# A three-helix minibinder against a DUF2141 protein

The starting design was a 77-residue minibinder, an N-terminal loop followed by three helices, set against a DUF2141 domain-containing protein from Alphaproteobacteria.

Target: MKFSRNAVFLLVLLNSTLAIAENLTVKVVGISKAVGNVHIALYNDSSHFPKREGMLEKAIVPVRNQTVTWVFRNLSEGHYAVATYHDANGDHEFNQGFLGLPLEDYGFSMDATGFLSAPDFSDAAFTISGLDRTIIIDLDP

Starting binder: QWPQGKASSEEMQEFLKEYKKADKEEKIRMLKALLELLEERYREFLASSKPTSKSRRIARHFRRRIKEVEDELKKVQ

Backbone model:
Amino acid sequence: MKFSRNAVFLLVLLNSTLAIAENLTVKVVGISKAVGNVHIALYNDSSHFPKREGMLEKAIVPVRNQTVTWVFRNLSEGHYAVATYHDANGDHEFNQGFLGLPLEDYGFSMDATGFLSAPDFSDAAFTISGLDRTIIIDLDP
Amino acid sequence: QWPQGKASSEEMQEFLKEYKKADKEEKIRMLKALLELLEERYREFLASSKPTSKSRRIARHFRRRIKEVEDELKKVQ
């Protein structure tokens, strides 16, 4: 059996797929003091939002003024949600006190809120489809 | 875990679990008890705190939570 290496090489090249990928720019505003970091977590799974183990991507951005910006790149089309908080003391924890009272400023995409809890993914969800997207999350609404 | 997940307060998660099961009369009692507790702890916090950016942030979150409970109480009543 005589099998050409050129034929095998050509077959591998024919399987290339062009993927469409979009960027999501997240602007976090309403930051009370230029200290610590802003934590930004991206989700595309409703069943694990906003649990740590459900994060698709995470960013930790040092705060230098009243606003931070982060770009999540190379995202497939789909439904996404973002959770964010200002870690003012730099301990990398979302600090809570009495009965889970937030001790740090936080926010979710689409201005989503919940009753004594995080909102549902569907309330925080937005679509990435065909174009780059920018969202704004205000920690002091 | 993340902002308000189960990693932050098991007591609030248990409250919400029981609240969802409760009938109207029990929901009213639970909300009134929670509201009274929040208001007392808020007053204690204000009395013991210096006016800093941190204490103002915490006070803001107290007021938001009290408002959430007040609004829910209005809905149930």
């Amino acid at each position: 059996m005589k099998f050409s290496r050129n034929a095998v090489f050509l077959l591998v090249l024919l399987n290339s797929t062009l993927a469409i990928a979009e960027n999501l720019t997240v602007k976090v505003v309403g930051i009370s003091k230029a200290v610590g970091n802003v934590h930004i977590a991206l989700y595309n799974d409703s069943s694990h939002f906003p649990k740590r183990e459900g994060m698709l991507e995470k960013a930790i951005v040092p705060v230098r003024n009243q606003t931070v910006t982060w770009v999540f790149r190379n995202l497939s089309e789909g439904h996404y949600a973002v959770a964010t908080y200002h870690d003012a003391n730099g301990d990398h924890e979302f600090n809570q006190g009495f009965l889970g009272l937030p001790l740090e400023d936080y926010g979710f995409s689409m201005d989503a809120t919940g009753f004594l809890s995080a909102p549902d993914f569907s309330d925080a969800a937005f679509t990435i489809s065909g174009l780059d997207r920018t969202i704004i999350i205000d920690l002091d609404p | 875990q993340w902002p308000q997940g189960k990693a932050s307060s098991e007591e609030m998660q248990e409250f919400l679990k029981e609240y969802k099961k409760a009938d109207k009369e029990e929901k009213i009692r639970m909300l009134k008890a929670l509201l009274e507790l929040l208001e007392e702890r808020y007053r204690e916090f204000l009395a013991s705190s210096k006016p800093t950016s941190k204490s103002r942030r915490i006070a803001r979150h107290f007021r938001r939570r009290i408002k959430e409970v007040e609004d829910e109480l209005k809905k149930v009543q």

Every structure and binding outcome here came from prediction, and none was measured.

In the binder's opening loop, Trp2 and Pro3 lay on a largely aromatic target surface that included Tyr85, Phe94, Tyr106 and Phe108. The helices gathered around two hydrophobic stretches of the target, Phe98 to Leu103 and Phe115 to Leu116, while helix 3 also met the target's acidic Asp105 and Asp140.

## The helices and the target's hydrophobic stretches

Prediction placed the mutant combining Gly5Tyr, Met12Val and Arg65Tyr below the running best, then the starting design. Tyr5 found a hydrogen bond to target Tyr106, but the shorter Val12 lost target Leu99. Tyr65 gave up arginine's hydrogen bonds to the backbone of target Leu99 and Gly100. The losses may have outweighed the gain.

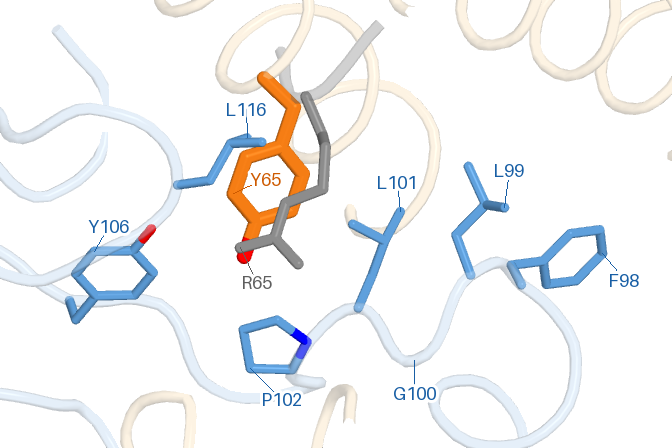
Arg65Tyr near target Leu99, Gly100, Leu101 and Pro102, with the old side chain gray, the new one orange and target residues blue. Each close-up shows one of several predicted models, with close polar atoms joined by dashes; the description keeps to bonds found in a majority of the models.

Together, Glu11Arg, Leu31Glu and Arg65Val were predicted to hurt binding severely, and no reliable pose emerged. Leu31 had rested on target Phe115, an awkward neighbor for a charge, and valine could not reproduce Arg65's side-chain hydrogen bonds. Glu11 had touched target Leu99. Any of the three could have contributed.

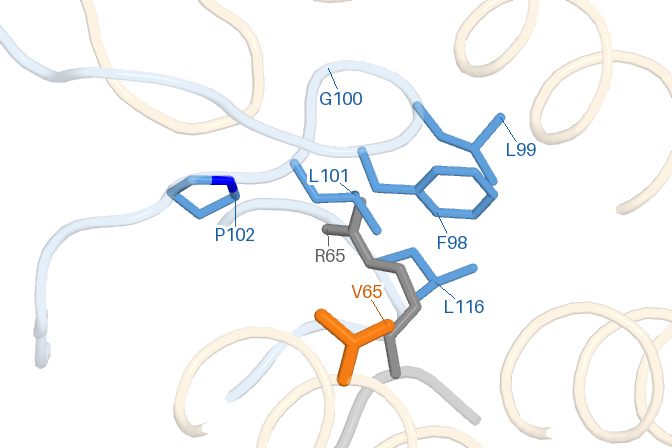
Arg65Val with target Phe98 through Pro102 and Leu116.

Versus the running best, the Met12Leu mutant was predicted to be the weaker binder. Leucine touched the same target residues, Leu99 and Leu116, although binder Leu38 lost target Phe98. Perhaps flexible, unbranched methionine fitted this space better.

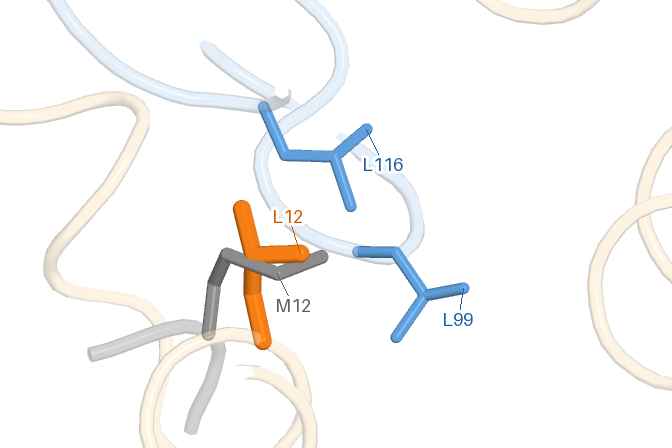
Met12Leu beside target Leu99 and Leu116.

For Arg57His, Ile58Met and Phe62Pro, all in helix 3, the computed verdict was unfavorable. The binder shifted, and these positions traded target Leu101 and Leu103 through Asp105 for Ser32, Lys33, Phe94 and Phe98. Proline lacks the backbone NH that a helix needs, which may have encouraged the move.

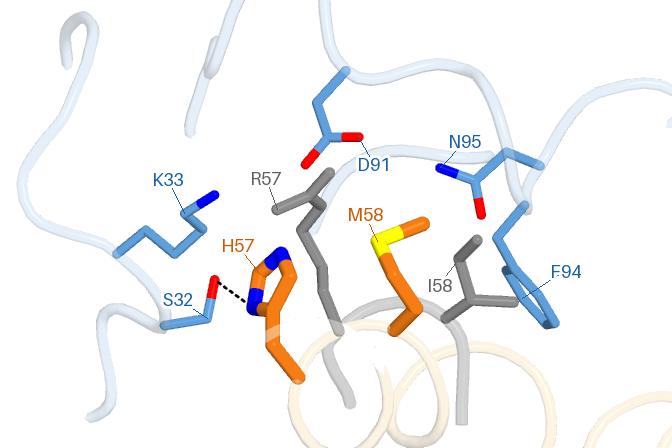
Arg57His and Ile58Met near target Ser32, Lys33 and Phe94, with the old binder laid onto the new pose.

Predicted engagement of the target waned with Leu37Ala. Leucine in helix 2 had lain against target Phe98, which alanine only grazed. Binder Leu34 picked up target Leu116, but that apparently did not make up for uncovering the aromatic ring.

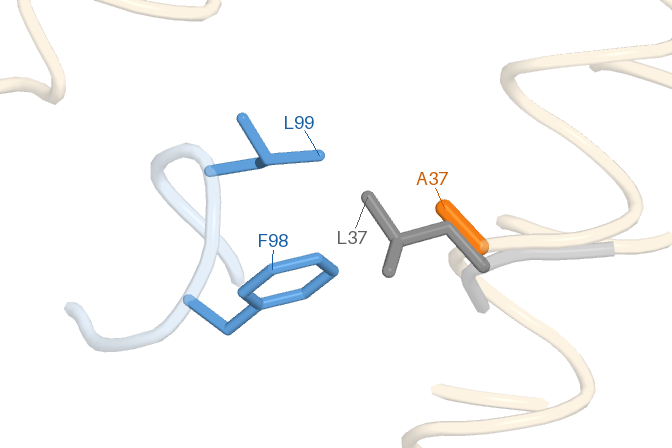
Leu37Ala beside target Phe98 and Leu99.

The mutant carrying Leu37Ile, Arg60Glu and Phe62Ala fell below the running best in the modelling. The pose moved, taking position 37 from target Phe98 to Leu99, and position 62 from target Leu101 to Phe98. Arg60's salt bridges to target Asp105 and Asp140 disappeared, as one would expect when an acid is offered to acids.

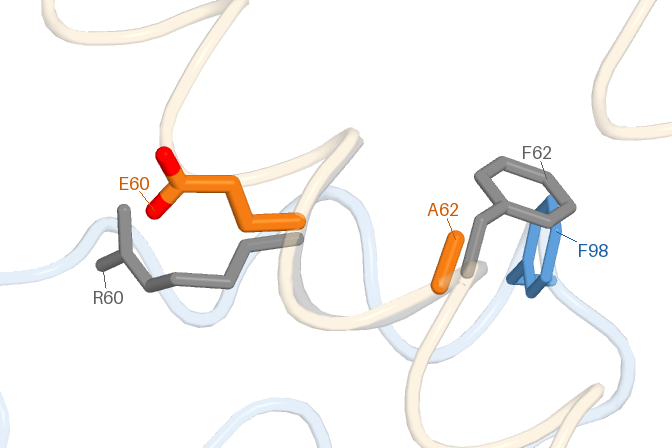
Phe62Ala and Arg60Glu with target Phe98, the old binder laid onto the new pose.

## The N-terminal loop and the helical contacts

The combination of Gln1Asn, Ala33Gly and Arg41Glu was predicted to help binding, and it became the running best. Gln1 had touched target Lys51, whereas Asn1 lay against target Glu93 and hydrogen-bonded through its backbone to target Tyr85. Position 33 made no lasting contact in either form, and position 41 stayed on target Phe98 despite its reversed charge. A better-seated N-terminus was plausible, but no substitution was tested alone.

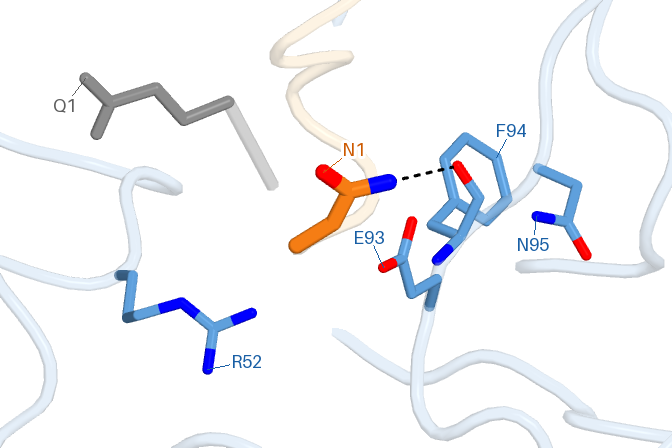
Gln1Asn near target Arg52, Glu93 and Phe94, with the old binder laid onto the new pose.

Against this new running best, the mutant with Pro3Leu, Glu41Leu and Arg65Asn was expected to be a much weaker binder. Pro3 had nestled among four target aromatics, and leucine kept Tyr106 and Phe108 but lost Tyr85 and Phe94. Leu41 left target Phe98, and Asn65 lacked the hydrogen bond to target Leu99. Proline's compact ring may have both filled the site and stiffened the loop.

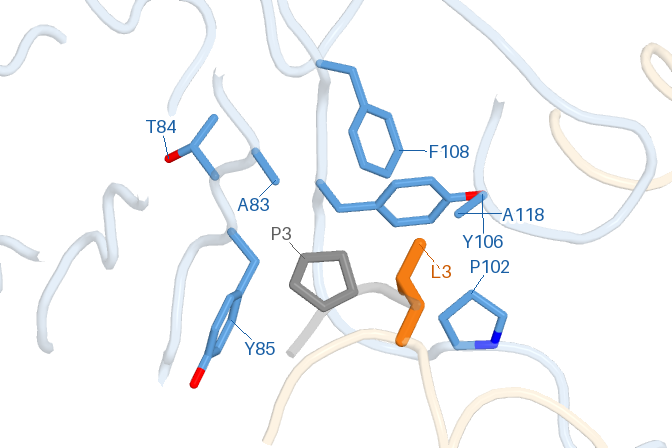
Pro3Leu among target Tyr85, Tyr106 and Phe108.

Looking at Phe15Leu, the predicted verdict was unfavorable. This helix 1 phenylalanine had only brushed target Leu116, and leucine made no stable contact, so direct interactions explained little. Binder Pro3, Gln4 and Ser8 all lost contacts, suggesting that the ring helped position the loop.

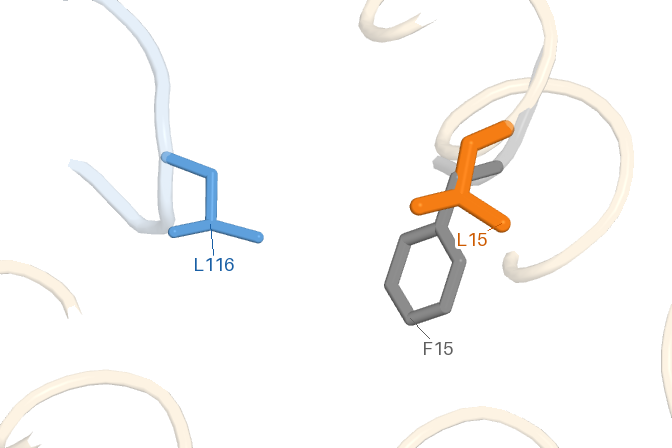
Phe15Leu near target Leu116.

Modelled engagement fell sharply with Asn1Asp, Leu38Ala and Phe62Asp, which yielded no dependable pose. Asn1 had adjoined target Glu93, where aspartate might be repelled. Leu38 and Phe62 had covered target Phe98 and Leu101, so this mutant also stripped away two hydrophobic contacts.

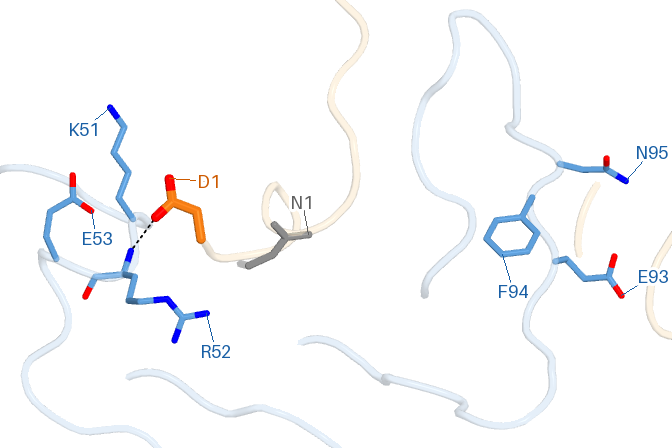
Asn1Asp near target Lys51, Arg52 and Glu93.

Prediction put Asn1His, Ala7Val and Met12Tyr far below the running best, and the binder's placement was uncertain. Asn1 and Ala7 had made backbone hydrogen bonds to target Tyr85 and Gln96, and Met12 had sat between target Leu99 and Leu116. All three replacements were bulkier, so crowding was one possible cause.

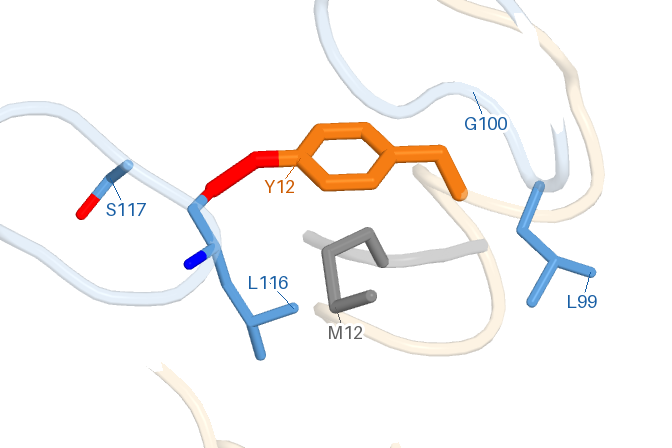
Met12Tyr with target Leu99, Gly100 and Leu116.

## Helix 3 and the polar contacts

On its own, Arg65Gln was predicted to help binding, and it joined the running best. Glutamine stayed against target Leu101 and Leu116, but hydrogen-bonded to the backbone of target Pro102 instead of Leu99. The pose shifted, with binder Trp2 leaving target Met55 for Phe94, Pro102 and Tyr106. A neutral amide may have suited these nonpolar surroundings better than a charge. The shorter Asn65 had made no such bond, though it came with other substitutions.

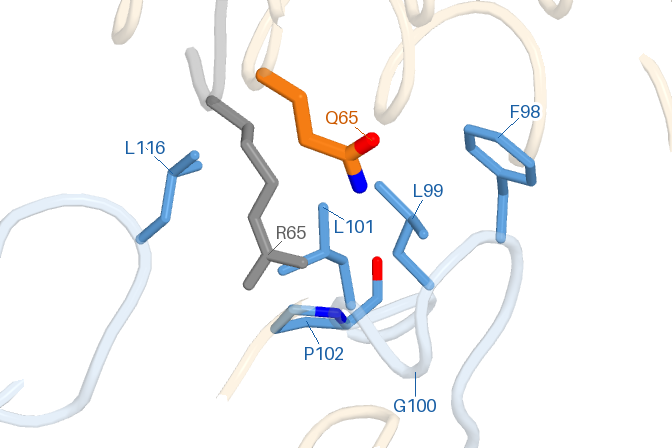
Arg65Gln with target Leu99, Leu101, Pro102 and Leu116.

Versus that running best, the mutant with Phe15Val, Arg64Gln and Val69Ile was probably the weaker binder, by prediction. Ile69 added target Leu116 to its contact with Phe115. However, Gln64 lost arginine's salt bridge to target Asp105 and its contact with target Tyr106. Val15 no longer reached the target, and it again removed the phenylalanine ring.

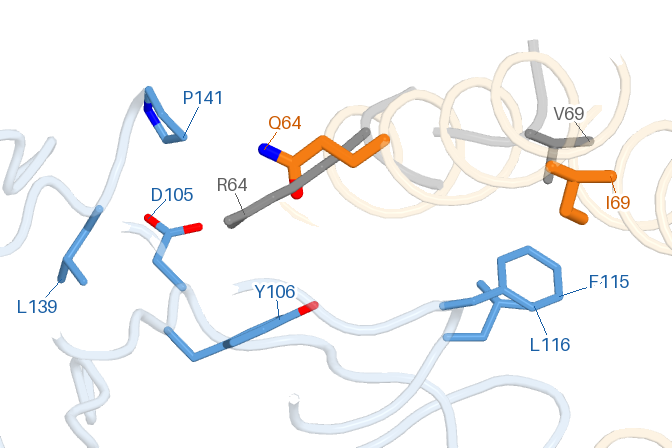
Val69Ile and Arg64Gln near target Asp105, Tyr106, Phe115 and Leu116.

For Gln4Gly, Tyr19His and Arg60Lys, the computed verdict was favorable, and all three were carried forward. Gly4 kept the backbone hydrogen bond to target Pro50 but shed glutamine's bonds to target Arg52, Tyr85 and His92. His19 stayed on target Phe115, and Lys60 kept the salt bridge to target Asp105 while losing a bond to target Ser32. Elsewhere, binder Asn1 reached target Lys51, and binder His61 bonded to target Asp105. With so many bonds surrendered, the contacts did not readily explain the gain.

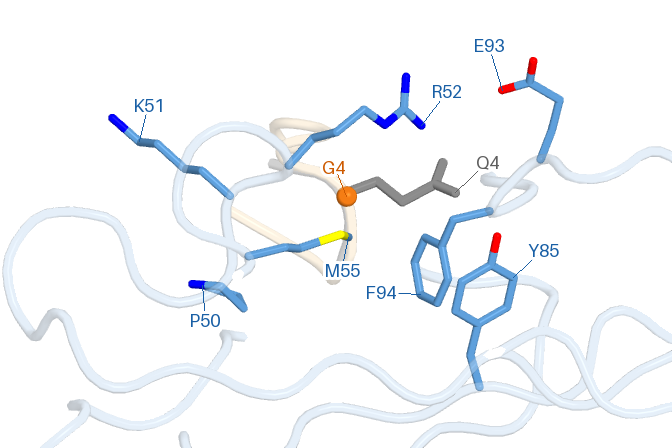
Gln4Gly near target Pro50, Arg52 and Tyr85.

Predicted engagement waned with Gln65Arg. Arginine recovered its bonds to the backbone of target Leu99 and Gly100, but the bond to target Pro102 went, as did the backbone pairings of binder Gly4 and Ser9 with target Pro50 and Leu99. Glutamine was thus preferred in two backgrounds, and extra hydrogen bonds from one side chain were no guarantee of a better fit.

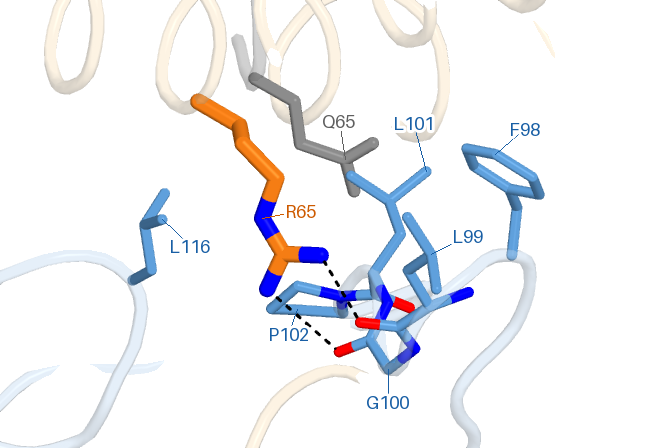
Gln65Arg with target Leu99, Gly100, Pro102 and Leu116.

The modelling placed Lys60Arg, Phe62Trp and Glu72Leu far below the running best. Each position kept its target partner: Asp105, Phe98 and Phe115, respectively. Binder His61 lost its bond to the backbone of target Leu103, perhaps because the larger tryptophan disturbed its neighbor, but the contacts hardly accounted for so large a drop.

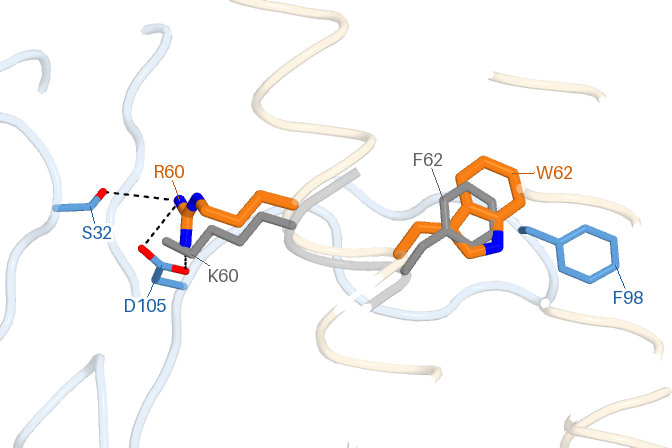
Lys60Arg and Phe62Trp with target Ser32, Phe98 and Asp105.

## What the target asks of a binder

The best design overall carried Gln1Asn, Gln4Gly, Tyr19His, Ala33Gly, Arg41Glu, Arg60Lys and Arg65Gln. It was predicted to bind far better than the starting design, with a confidently modelled interface.

Final binder: NWPGGKASSEEMQEFLKEHKKADKEEKIRMLKGLLELLEEEYREFLASSKPTSKSRRIAKHFRRQIKEVEDELKKVQ

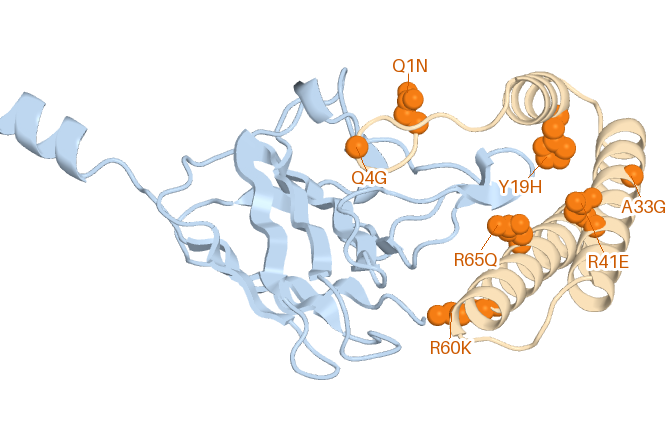
The whole final complex, with the target pale blue, the binder pale orange and side chains that differ from the start as orange spheres.

The predictions favored a binder loop with Trp2 and Pro3 on the target's aromatic surface, and backbone hydrogen bonds from Gly4, Ala7 and Ser9 to target Pro50, Gln96 and Leu99. They favored well-fitted hydrophobic side chains on the helices: Met12 between target Leu99 and Leu116, Leu31 on target Phe115, and Leu37, Leu38 and Phe62 around target Phe98. On helix 3, they favored positive charges at 60 and 64 facing the target's aspartates, Arg57 and His61 along target Leu103 to Asp105, and neutral glutamine at 65 reaching the backbone of target Pro102.

The clearest things to avoid, each predicted to weaken binding on its own, were leucine at 12 or 15, alanine at 37 and arginine at 65. More tentatively, because the evidence came from combined substitutions, the predictions argued against replacing Pro3 or Phe62, putting an acid in place of a hydrophobic contact, or removing the positive charges opposite target Asp105.